Side-chain swaps in a nanobody against a Spirochaetota winged helix-turn-helix protein

Target, a winged helix-turn-helix domain-containing protein from unclassified Spirochaetota (possibly one domain of it): MSKAAGEDRVVARIAECAETVAGALGEVGEINILRLSEYLGERSALTYQALGWLAHEGRIRYRQSESQVFVSLTEEEKRKHENDKSKRR

Starting binder, a 116-residue nanobody: EVQLVESGGGLVQAGGSLRLSCAASGSTYKKQWWGWYRQAPGKQRVVVASISDNDTYLYSNSVKGRFTISRDNAKNTVYLQMNSLKPEDTAVYYCWLKVAIQHLYWGQGTQVTVSS

Backbone model:
Amino acid sequence: MSKAAGEDRVVARIAECAETVAGALGEVGEINILRLSEYLGERSALTYQALGWLAHEGRIRYRQSESQVFVSLTEEEKRKHENDKSKRR
Amino acid sequence: EVQLVESGGGLVQAGGSLRLSCAASGSTYKKQWWGWYRQAPGKQRVVVASISDNDTYLYSNSVKGRFTISRDNAKNTVYLQMNSLKPEDTAVYYCWLKVAIQHLYWGQGTQVTVSS
């Protein structure tokens, strides 16, 4: 059995979760980062890695309000999300 | 271990209603988090609705006011009542159940098709 397939699976799962997170932000707008795993039905560690992935790609922004941190798509990413929905109709 | 079985999908005219069910076998956990995703052909999976262990609800903006998530803990079942269905609601709907930090389960999916 290929060892490379096992190693690629972890990174692939993070990348897949990142797209799920981005899609959720496009549908909901803004999410408390502590509620991502509950909203997505994912493990918290995976959702935090997915946030890091999106942040590295410059696709999300954070907002701190009181003692809570929220995440949303950047304006550019919001437009891409809305354009994708329109074209698929 | 826990198995999830979805039911209630099918073909319905636009404006119609469907009620999806997702039953968990073997679950005895007191705290349960449930949700629904949908995936249209060629598209990635998107969030529809979720309900936390203390009945906090989240809905995507595209379904607010039309869909209602609910659960019956005695039956280990989550429901999705879908009203005012539109062709863009056509997708395979998947339920999920989280019972602990590392115990997450997915259903196999049920097709919903809304004709115009």

The target site includes helical residues A24, E27, V28, R35, S37 to L40 and S44, with loop residues I31 and G41 to R43. Numbering is sequential along each chain, without an antibody scheme, and every swap is in the binder. All structures and binding effects here are computed, not measured.

1. Q102E changes CDR3 of the starting binder, which has no reliable pose to read contacts from. If this swap is made, the binder is predicted to bind better. E102 grazes target R43, so charge attraction may help, though so light a contact explains little. This design becomes the running best.

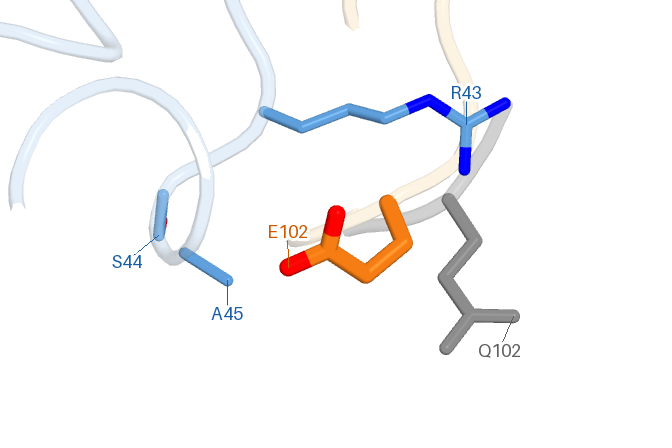
Q102E near target R43, S44 and A45, with the old side chain gray, the new one orange and target residues blue. Here and below, any dashes link polar atoms that lie close in one sampled model; a bond that most other predictions lack is treated as absent in the text.

2. S52N+D55S+K98M alters CDR2, where S52 brushes target R35 and D55 has no steady partner, and CDR3, where K98 hydrogen-bonds to target S37 and the E42 backbone. With these swaps, the predicted hold loosens. No dependable pose emerges. Methionine cannot replace lysine's hydrogen bonds, a plausible but unisolated cause.

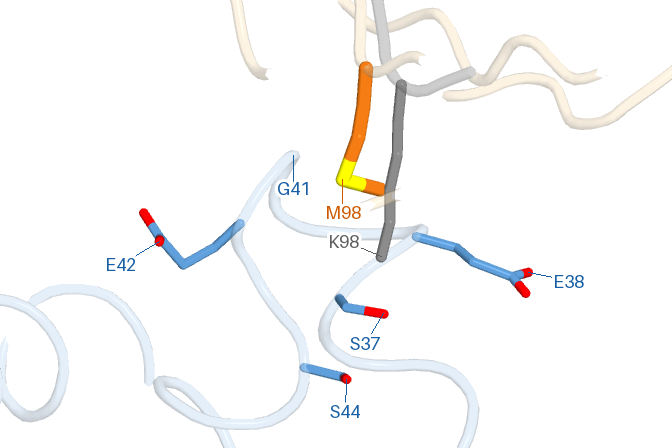
K98M with target S37, E38, G41, E42 and S44.

3. T56S+L58I+K98M joins the same lysine swap to two in CDR2. T56 hydrogen-bonds to target R35, and L58 rests against target V28, I31 and Y39. If you make these swaps, predicted binding goes down sharply. The placement is uncertain, and any of the three disturbed contact points could contribute.

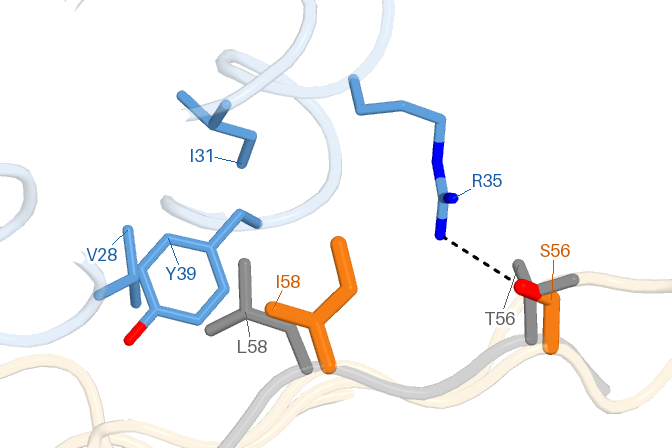
L58I and T56S with target V28, I31, R35 and Y39.

4. W33Y+L58G+K98L+I101S revisits L58 and K98. In CDR1, W33 packs against and hydrogen-bonds to target E38, while I101 in CDR3 skims target S44. If these swaps are made, the binder is expected to bind worse. Its pose is unresolved, perhaps because glycine removes packing and leucine removes hydrogen bonds.

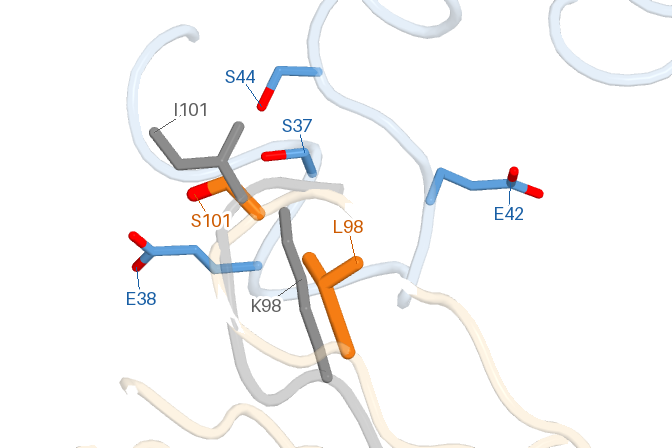
K98L and I101S laid onto the earlier pose, with target S37, E38, E42 and S44.

5. S52N alone replaces the serine that brushes target R35. With it, the modelled hold is essentially unchanged. N52 hydrogen-bonds to target E38, and binder K98 and E102 gain bonds too. However, binder D53 nears the like-charged target E38, and framework Y37 and V47 lose target L40. These changes may cancel, and the running best stays.

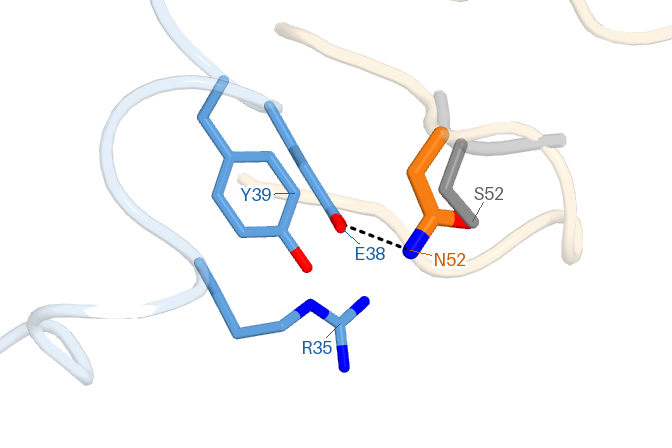
S52N with target R35, E38 and Y39.

6. L58I alone reshapes the side chain lying on target V28, I31 and Y39. If you make it, computed binding goes down. No trustworthy pose remains. Isoleucine branches closer to the backbone, which may fit poorly among its present neighbours.

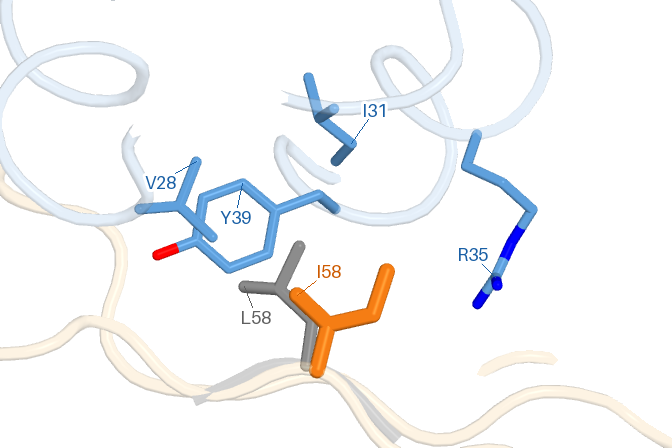
L58I with target V28, I31, R35 and Y39.

7. W96N replaces the CDR3 ring covering target Y39, L40 and G41. If it is made, the binder is predicted to bind worse. It no longer docks convincingly, probably because a small polar amide cannot cover that surface.

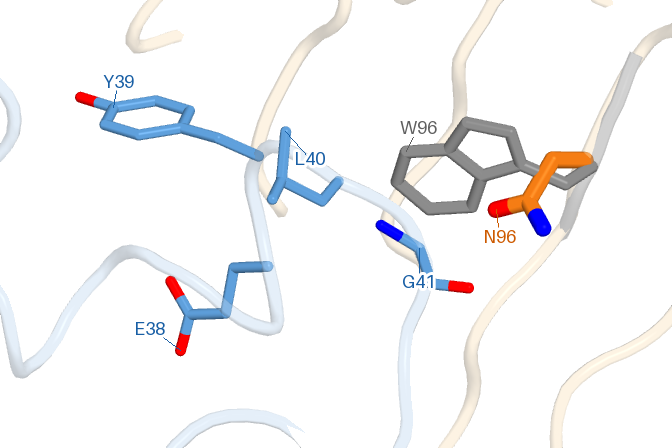
W96N laid onto the earlier pose, with target E38 to G41.

8. W33D+S52E+Y59W+K98N changes the partners of target E38, R35, V28 (lightly touched by Y59) and S37/E42, respectively. With these swaps, the predicted hold loosens greatly. There is no clear pose. An acid facing target E38 and the missing lysine are both suspects.

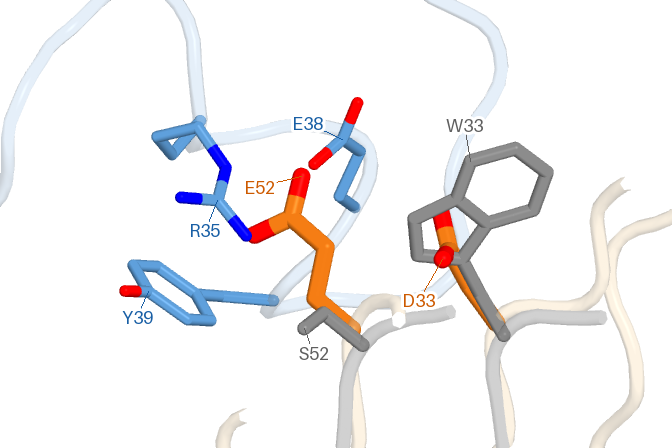
S52E and W33D laid onto the earlier pose, with target R35, E38 and Y39.

9. K98L alone replaces the lysine bonded to target S37 and the E42 backbone. If you make it, predicted binding goes down steeply, and the pose becomes indeterminate. Leucine has no side-chain donor for those oxygens, which suggests that the amine matters and fits the earlier methionine and shorter asparagine variants.

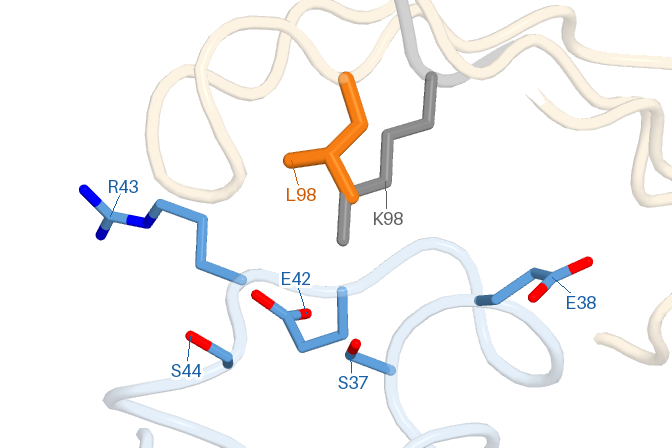
K98L with target S37, E38 and E42 to S44.

10. W33Y+S52N+Y57T+L58I is made on a running best that still carries only Q102E. W33 contacts target E38, S52 and Y57 graze target R35 and Y39 respectively, and L58 covers target V28, I31 and Y39. If these swaps are made, the binder is expected to bind better. Y33 lies against target E38, N52 hydrogen-bonds to target E38 and Y39, I58 retains target V28 and Y39, and T57 has no stable contact. Alone, S52N is neutral and L58I unfavorable, so their effects seem to depend on context. All four carry forward.

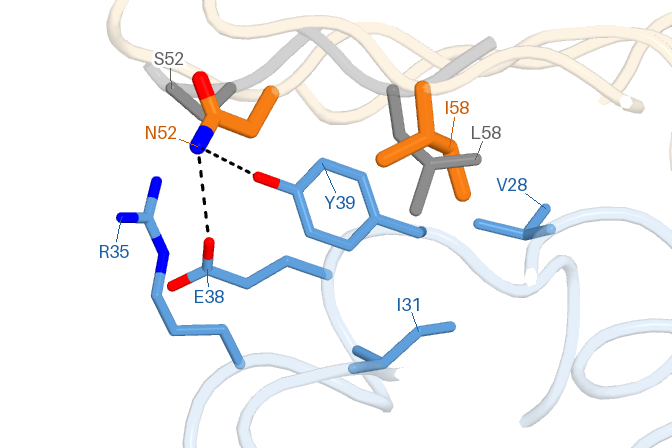
L58I and S52N with target V28, I31, R35, E38 and Y39.

11. Y33W+T56V changes the ring on target E38 and a threonine just reaching target Y39. With this pair, the computed hold loosens markedly, and no reliable pose is found. Tryptophan is tolerated earlier, so it may conflict with the altered CDR2, or the threonine hydroxyl may matter.

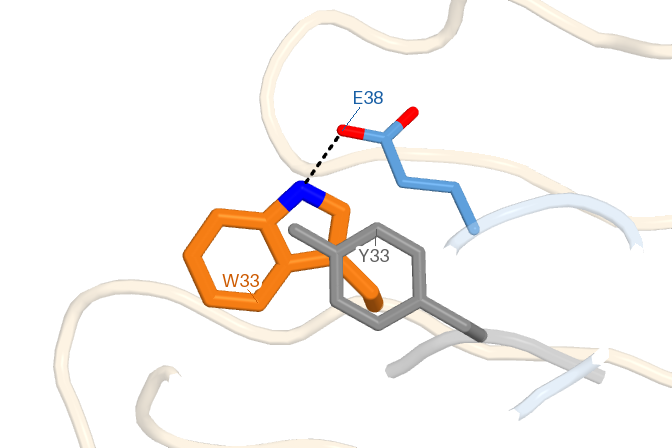
Y33W with target E38.

12. T56S+I101S shrinks two lightly engaged residues, T56 by target Y39 and I101 by target R43 and S44. If you make both, predicted binding goes up. S56 hydrogen-bonds to target Y39 as binder N52 lets go of it, and S101 has no lasting contact. The new bond may help, as may removing exposed hydrophobic surface. Both join the running best.

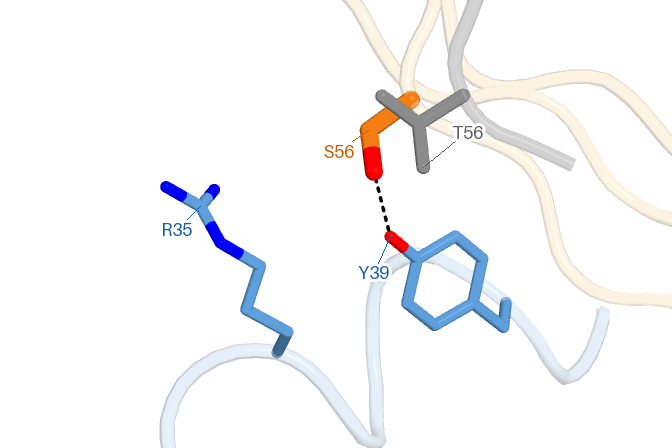
T56S with target R35 and Y39.

13. Y33F+T57I+Y59R+E102Y spans all three CDRs. Y33 meets target E38, T57 skims target Y39, Y59 skims target E27 and V28, and E102 now hydrogen-bonds to target S44. If these swaps are made, the binder is predicted to bind far worse. F33 keeps its packing, I57 and R59 touch little, and Y102 only grazes target R43. Losing the S44 bonds, and binder N52's bond to target E38, may explain the drop.

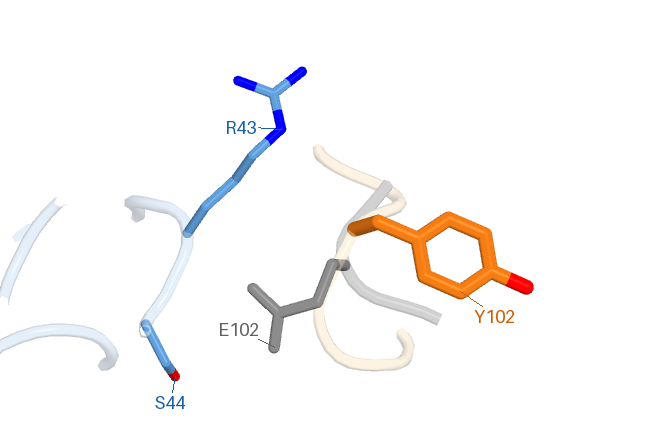
E102Y with target R43 and S44.

14. N52Q+S56N+W96Y+K98L changes the residues bonded to target E38 and Y39, the ring over target Y39 to G41, and the lysine on the target backbone. With these swaps, the modelled hold loosens severely. The binder sits differently, with Q52 near target G26 and E27, Y96 bonded to target Y39 and L98 on target V28 and I31. The original arrangement has probably lost too many anchors.

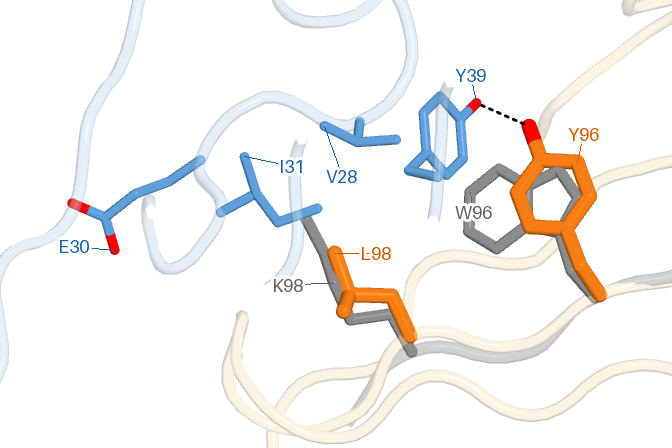
K98L and W96Y, the old binder laid onto the new pose, with target V28, E30, I31 and Y39.

15. N54E+S56E+Y59R adds charges to CDR2. N54 has no regular partner, S56 bonds to target Y39, and Y59 brushes target E27 and V28. If you make these swaps, computed binding goes up. E54 and E56 both form salt bridges with target R35, binder N52 regains target Y39, and R59 remains peripheral. Charge pairing is the likeliest reason, though no swap is isolated. All three carry forward.

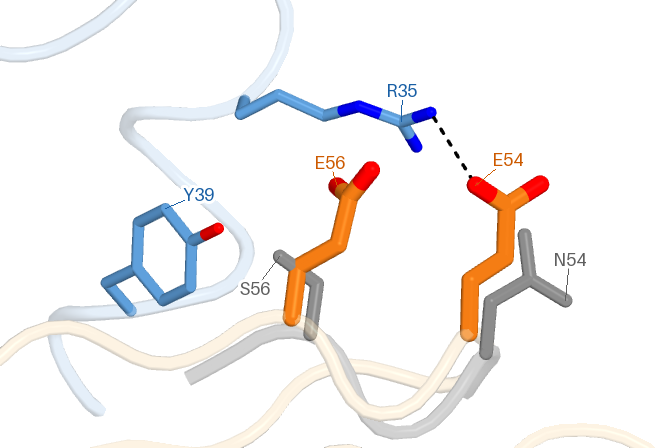
S56E and N54E with target R35 and Y39.

16. I58W enlarges the residue on target V28 and Y39. If it is made, the binder is expected to bind far worse. W58 keeps both partners and CDR3 gains bonds to target S44, but binder Y37 loses target L40 and binder N52 loses its bond to target E38. The bulky ring may shift the whole interface.

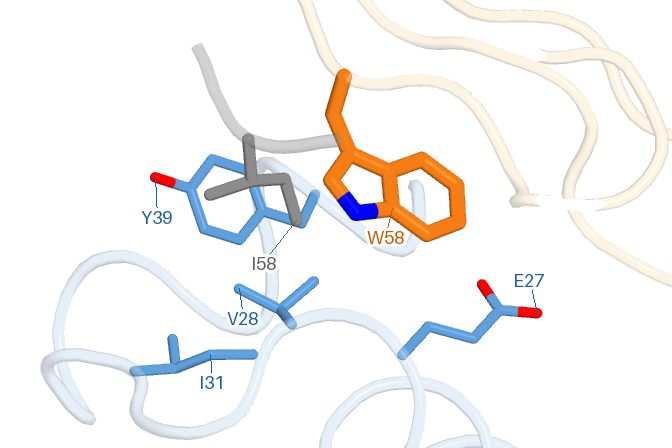
I58W with target E27, V28, I31 and Y39.

17. E56W+E102K replaces the acids engaging target R35 and S44. With this pair, the predicted hold loosens. W56 leans on target R35 without a salt bridge, and K102 finds no steady partner. Both sites probably prefer a carboxylate, and new backbone bonds elsewhere do not appear to compensate.

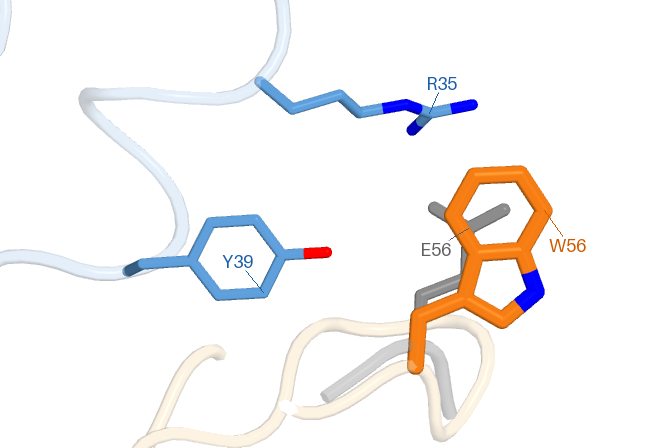
E56W with target R35 and Y39.

18. S50Q+L104M changes a CDR2 serine bonded to the backbone of target Y39 and a CDR3 leucine lying on target G41 and E42. If you make both, predicted binding goes down sharply. No credible pose survives. Glutamine may be too long for the serine's space, but the methionine could also contribute.

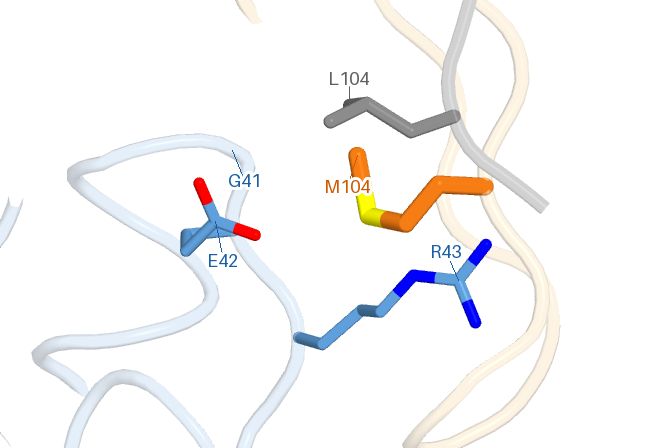
L104M with target G41, E42 and R43.

Design 15 is the overall best, carrying W33Y+S52N+N54E+T56E+Y57T+L58I+Y59R+I101S+Q102E. It is predicted to bind far better than the start, with moderate confidence in the modelled interface.

Final sequence: EVQLVESGGGLVQAGGSLRLSCAASGSTYKKQYWGWYRQAPGKQRVVVASINDEDETIRSNSVKGRFTISRDNAKNTVYLQMNSLKPEDTAVYYCWLKVASEHLYWGQGTQVTVSS

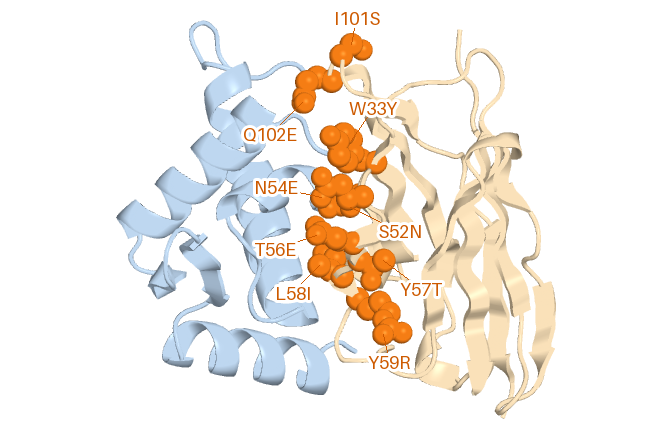
The final complex, target pale blue and binder pale orange, with side chains that differ from the start as orange spheres.

The predictions favor a binder that covers target S37 to S44 and hydrogen-bonds to its backbone. Single swaps give the firmest support to binder K98 as a long donor, W96 as a broad ring, and a medium aliphatic residue at 58, where the choice of leucine or isoleucine depends on its neighbours.

Combined swaps suggest acids at binder 54 and 56 for target R35, glutamate at 102 for target S44, and Y33 with N52 around target E38 and Y39. They also favor keeping a small S50 and a hydrophobic L104. Binder framework residues Y37, V47, S60 and N61 contact target L40, A24 and E27, but are untested.

The predictions disfavor removing the amine at binder 98, a small polar residue at 96, tryptophan at 58 and, less certainly, replacing the acids at 56 and 102.